# Refining a minibinder against a polymerase beta nucleotidyltransferase domain

The target is a polymerase beta nucleotidyltransferase domain-containing protein from a Latescibacteria bacterium.

Target sequence: MFETDVLDRALKARRGQRNRERVALIDHVASALRVCREKYGVREAFIVGSLIFPHRWDHKSDVDVAIGGASNHILDVMKVVEDVVERDVDVIDLDLHMSADRFRKKGMKIYG

Starting binder: MTDEERAIVDALVSNPDFRVPRGDRAAFQRLYSLVSAWAFERGLRGDLRRDARRRIYRASRRASR

This is the structural model for those sequences.
Amino acid sequence: MFETDVLDRALKARRGQRNRERVALIDHVASALRVCREKYGVREAFIVGSLIFPHRWDHKSDVDVAIGGASNHILDVMKVVEDVVERDVDVIDLDLHMSADRFRKKGMKIYG
Amino acid sequence: MTDEERAIVDALVSNPDFRVPRGDRAAFQRLYSLVSAWAFERGLRGDLRRDARRRIYRASRRASR
């Protein structure tokens, strides 16, 4: 038999831990994207998708990034980020995407 | 996007048995970008999009020897 206050505290602690894990993953992805800037000359980079929304993210979520100025290196960028996060990564090419401005507006800018 | 590119993208996204066309590195980079842009814009199923992109990635790795 559990008190309601104890259950509420346990649920809050779980939400806090999930958010810390999400933020840590963001930091790893941002670091990988900065490596790509140095290695491939990526002009701009954003984290997009569920990772930047606390209520939409879980441990099974893919990592979504959007980059500009690197159309010749999209698959190289994907490899670099995948090696850091060890999960599926989707790389959106802002130079070719019909909705690129939506990603720029709503994404978390890492550089550019 | 050319009519040919659209047909290839549509086939990749809708048919798990459609083989990735042969091409050079630049062709694989462009095809990957087109699948991501087209599938996202049309709201197609995430599993089909992801599968198509993985097949392109694998093909590009084989060709990069």

All structures and binding outcomes here are computational predictions, and none has been measured.

## Helix 3 and the target's L75 and M78

The first mutant, Y57→F in the binder's helix 3, was predicted to be harmful. Y57 had rested against target L75 and M78, and the mutant could not be placed reliably. Phenylalanine lacks only the hydroxyl, and the starting contacts did not explain why that mattered.

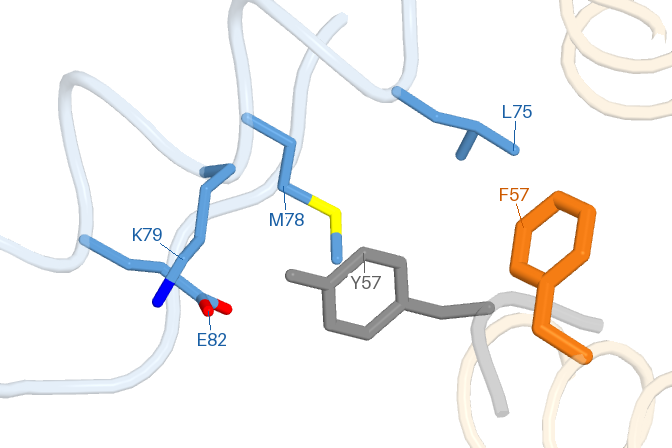
Y57→F, overlaid on the parent's pose near target L75, M78, K79 and E82, with the old side chain gray, the new one orange and the target's residues blue. The close-ups each come from a single predicted structure, whose polar contacts are dashed; only those that persist from model to model count as bonds in the text.

Y57→R was also predicted to be harmful, and again no dependable pose emerged. A flexible, charged arginine was probably a poor substitute for an aromatic ring on this nonpolar patch. The starting design remained the parent.

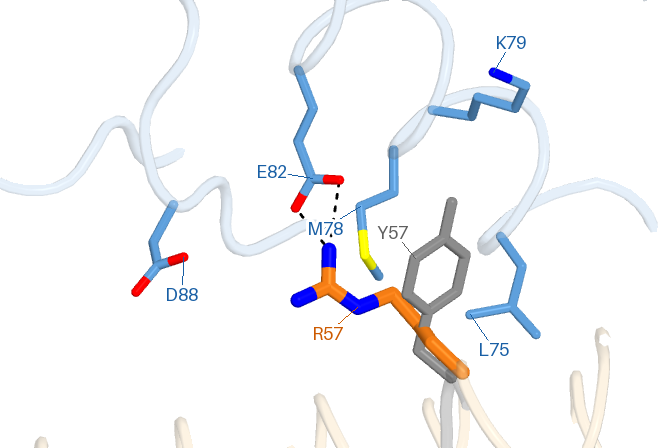
Y57→R near target L75, M78, E82 and D88.

## Helix 2 against the target's backbone

For Q29→N, the predicted effect was harmful. Binder Q29 had hydrogen-bonded to the backbone of target N72, I74 and L75, whereas the mutant's placement was uncertain. Asparagine carries the same amide on a shorter arm, which may have fallen short of those partners.

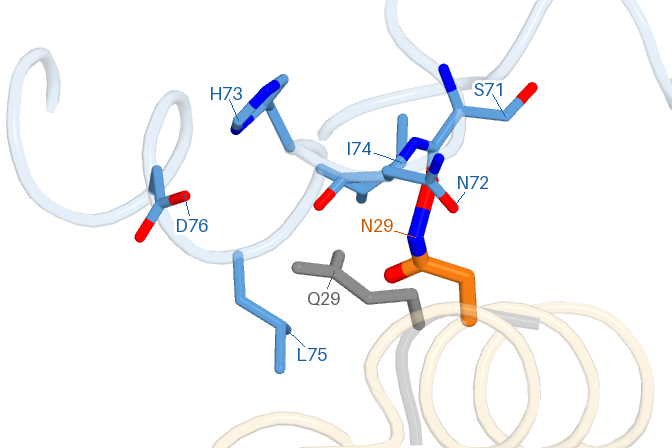
Q29→N beside target residues S71 to D76.

S36→Q was predicted to be helpful and became the parent. Serine had only grazed target V91 and H97. Glutamine hydrogen-bonded to the backbone of the target strand at V91 and D93, and lay against I92 and H97. Its longer reach apparently outweighed the contacts lost between binder S33 and target D93, and between binder R50 and target D62.

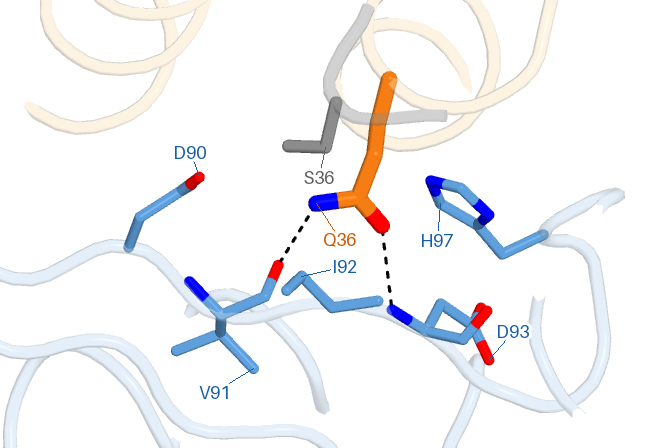
S36→Q with target V91, I92, D93 and H97.

The mutant R25→L/Q29→E/R42→K was predicted to be very harmful, and it yielded no trustworthy pose. Binder R25 had formed a salt bridge with target D76 and hydrogen bonds with N72 and H73, which leucine cannot do. Glutamate at 29 removed a hydrogen-bond donor and may have brought negative charge near D76. Binder R42 had no consistent contact, so the other replacements were likelier causes.

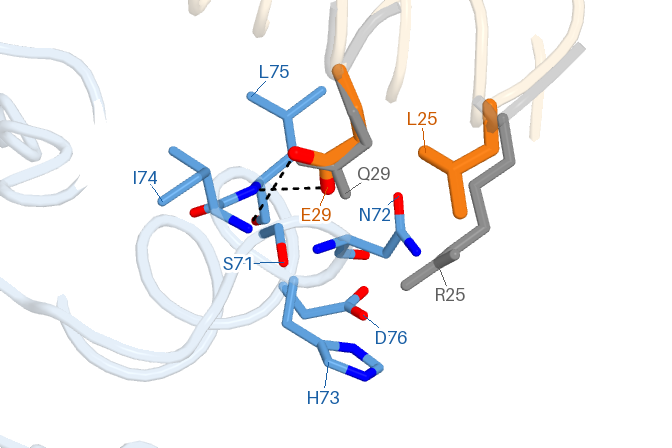
R25→L and Q29→E beside target residues S71 to D76.

## Around the target's aspartates

R54→Q/Y57→L/S60→N gave a mutant in which the changes were predicted to be harmful. Q54 lost the arginine's salt bridges to target D62 and D88. L57 still covered target L75 and M78, but gave up the contact with K79 and the hydrogen bond to E82 that tyrosine made in this parent. Binder Q36 also lost its backbone hydrogen bonds. Gains such as closer contact between binder N60 and target L75 seemingly did not compensate.

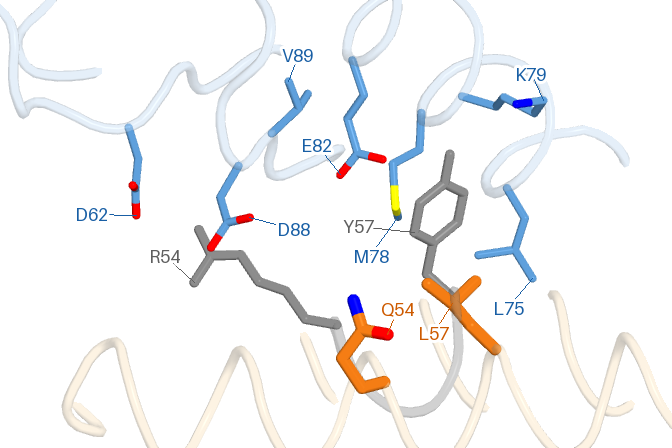
R54→Q and Y57→L with target D62, L75, M78, E82 and D88.

Y32→F/R50→K/R54→A was likewise predicted to be harmful, leaving the binding mode unresolved. Binder Y32 had nestled against target I74, L75 and M78 while hydrogen-bonding to D90 and the V91 backbone. Phenylalanine removed its hydroxyl, and alanine removed the charge facing target D62 and D88. Lysine kept the charge at 50, which had paired with target D62, D64 and D90. No single replacement could be blamed.

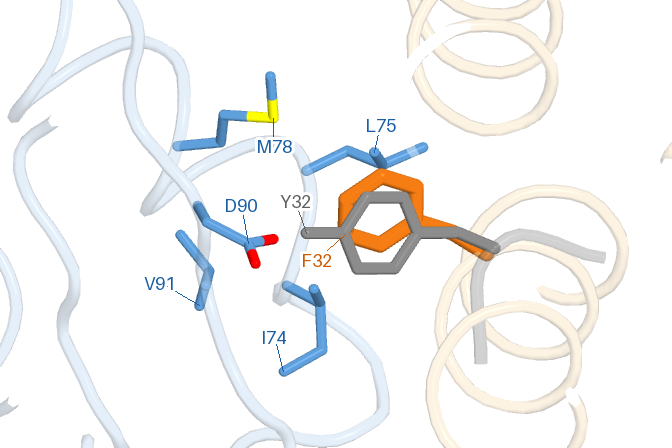
Y32→F with target I74, L75, M78, D90 and V91.

F40→Y/R50→K/R53→K was predicted to be very helpful, and all three replacements entered the parent. Y40 leaned on target H97, where phenylalanine had lacked a stable contact. K50 kept salt bridges to target D62 and D64, though not D90. K53 kept its bridge to D90 and added a hydrogen bond to the target's V91 backbone, which binder Q36 relinquished. The lysines may have fitted this acidic patch better while preserving charge, but their share could not be separated from that of Y40.

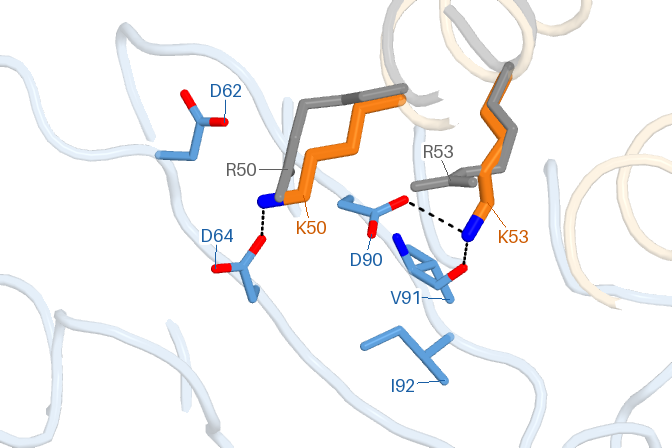
R50→K and R53→K with target D62, D64, D90 and V91.

## The start of helix 2 and the target's N72

On this parent, Q29→A was predicted to be harmful. Alanine touched only target N72, giving up glutamine's hydrogen bonds to the backbone from N72 to I74 and its contact with L75. A new salt bridge between binder R54 and target E82 apparently did not cover the loss.

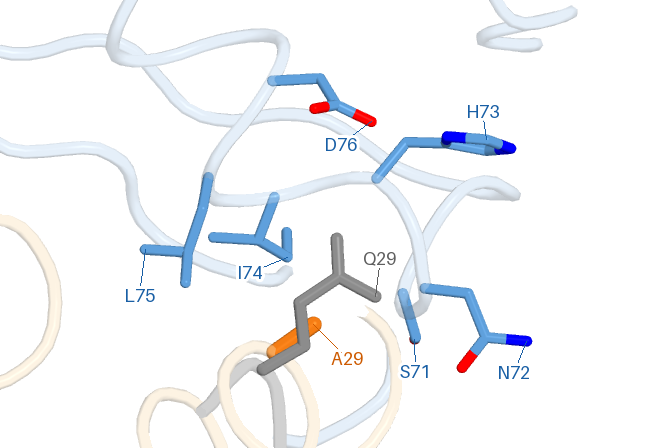
Q29→A beside target residues S71 to D76.

A26→L/Y57→F/S60→A was predicted to be very harmful, and no convincing complex was found. Binder A26 and S60 had contributed little contact, whereas Y57 had hydrogen-bonded to target E82. Loss of that hydroxyl was a plausible cause, consistent with the first mutant.

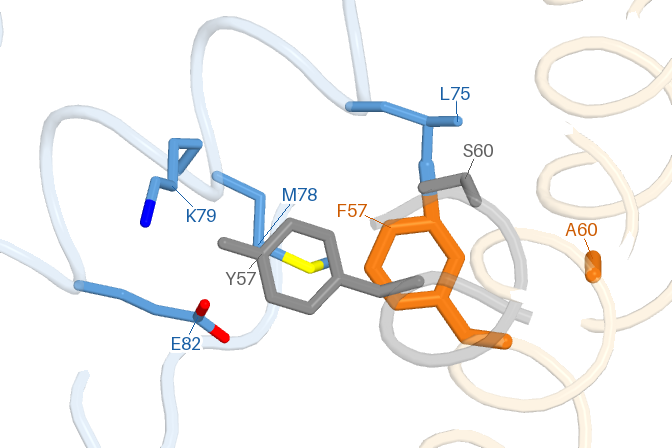
Y57→F and S60→A near target L75, M78, K79 and E82.

Alone, A26→L was predicted to be harmful. Leucine reached target N72, which alanine had not steadily touched. That added contact did not explain the decline, and the parent stayed unchanged.

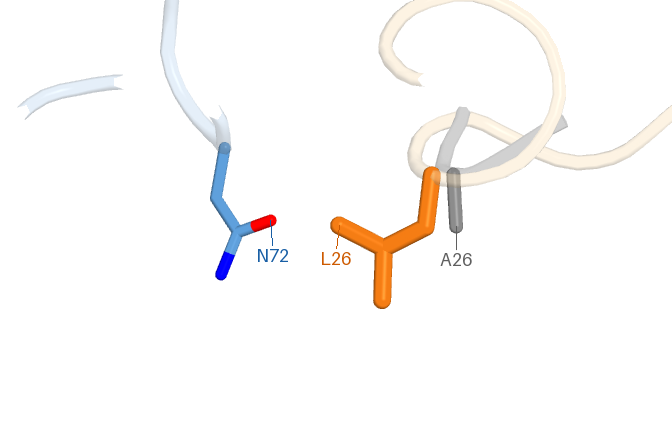
A26→L next to target N72.

The combination G23→L/A26→L/Q29→A was predicted to be helpful and became the parent. Binder L26 and A29 both touched target N72, the glutamine's hydrogen bonds were gone, and L23, in the preceding loop, made no lasting contact. The replacements at 26 and 29 had each done worse alone. Perhaps the smaller residue at 29 accommodated L26, or replacing glycine stiffened the loop, but the contacts did not settle this.

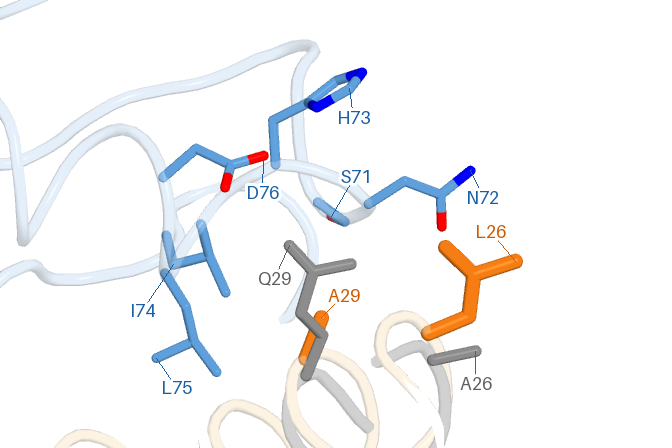
A26→L and Q29→A beside target residues S71 to D76.

## Across the target's strands and helical patch

L26→I/Q36→L/K50→E was predicted to be very harmful. I26 still touched target N72. L36 met only target D90, losing glutamine's hydrogen bond to the D93 backbone and its contacts with I92 and H97. E50 exchanged salt bridges for a negative charge near target D62, D88 and D90, where repulsion was likely.

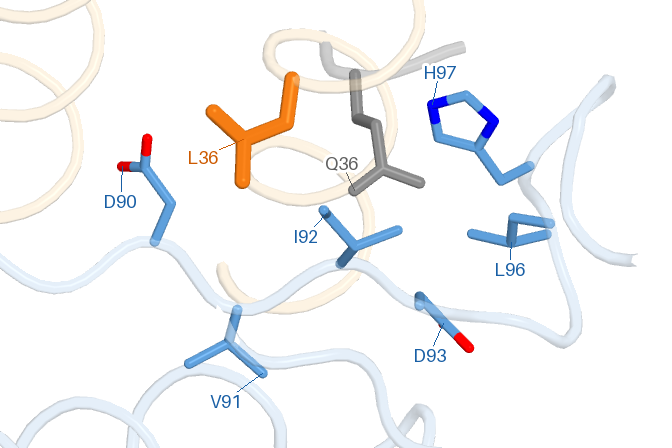
Q36→L with target D90, I92, D93 and H97.

For L26→P/Y32→Q/E41→D, the predicted effect was again very harmful. Q32 retained target L75 but lost the tyrosine's contacts with I74, M78 and V91, including the backbone hydrogen bond. This suggested that the site favored a broad ring. P26 stayed against target N72 but may have disturbed the helix, while D41 only brushed target M98.

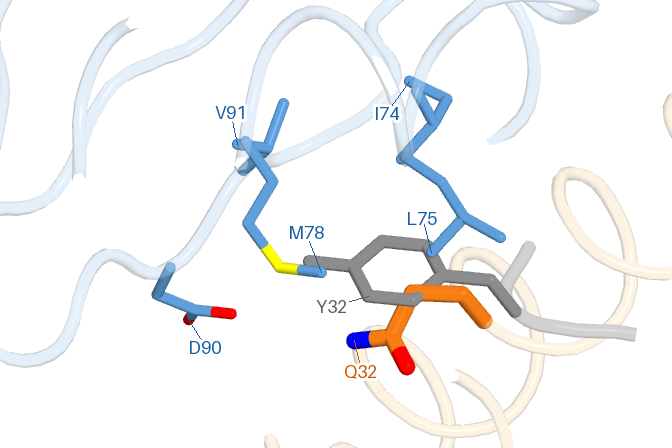
Y32→Q with target I74, L75, M78, D90 and V91.

Q36→L/Y40→F/K50→R was also predicted to be very harmful. L36 again met target D90 in place of I92, D93 and H97. F40 left target H97 and merely skimmed F103, and R50 paired with target D88 instead of D62 and D64. Binder R49 gained salt bridges to target D62 and D90, but K53 lost its hydrogen bond to V91. Even with the charge preserved, the changes seemed to disrupt the fit along the strand.

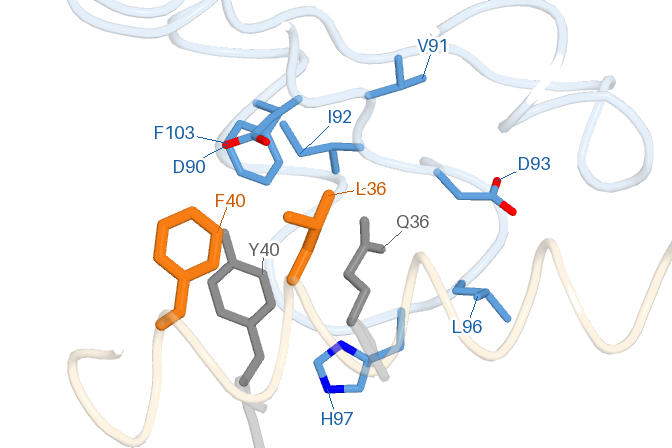
Q36→L and Y40→F with target D90, I92, D93, H97 and F103.

The replacements L26→A/Y57→R/S60→A were together predicted to be very harmful. A26 still touched target N72, and A60, like serine, hardly met L75. R57 kept target M78 and formed a salt bridge with E82, but lost L75 and K79, while binder Y32 lost its hold on target V91. As with the earlier Y57→R, charge appeared unable to replace the ring.

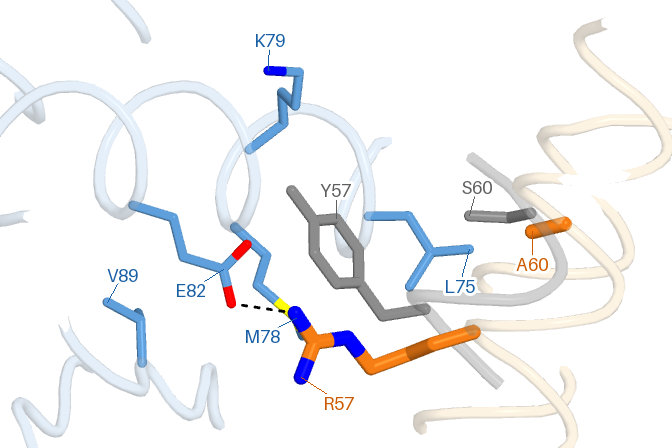
Y57→R and S60→A near target L75, M78, K79 and E82.

Y40→Q/K50→N/S60→F proved very harmful in the predictions. Q40 no longer held target H97, and neutral N50 lost the salt bridges to D62 and D64. F60 settled against target L75, but the binder shifted, separating its Y32 from target V91 and its Q36 from I92. Either the lost anchors or the added bulk could have caused the move.

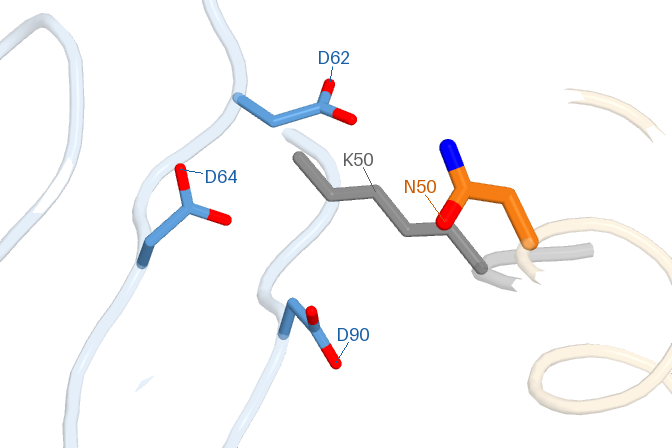
K50→N with target D62, D64 and D90.

## What the predictions favor

The best design carried G23→L/A26→L/Q29→A/S36→Q/F40→Y/R50→K/R53→K. Its interface was modelled with confidence, and it was predicted to bind far better than the starting design.

Final binder: MTDEERAIVDALVSNPDFRVPRLDRLAFARLYSLVQAWAYERGLRGDLRKDAKRRIYRASRRASR

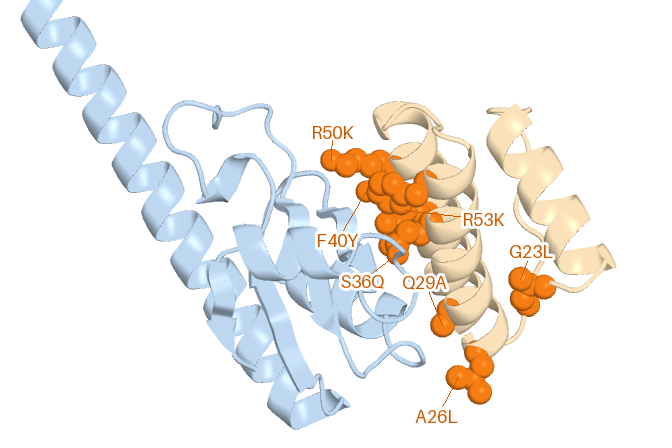
The final complex, with the target pale blue, the binder pale orange and the side chains that differ from the start as orange spheres.

The predictions favored tyrosines at binder positions 32 and 57, with their rings on the target's nonpolar patch at L75 and M78 and their hydroxyls bonded to the V91 backbone and E82. Along the target's strand, they favored a long hydrogen-bonding side chain at 36, glutamine over serine, with binder S33 at target D93 and Y40 at H97.

The target's aspartates called for positive partners: binder K50, K53 and R54 facing D62, D64, D88 and D90, and R25 facing D76. Near target N72, glutamine was preferred at binder position 29 when that position changed alone, and alanine was favored only together with L23 and L26.

The predictions argued against replacing tyrosine at 32 or 57, even with phenylalanine, against leucine at 36, and against neutral or acidic side chains facing the aspartates. Much of that evidence came from combined replacements, so it was firmer for the overall pattern than for any one position.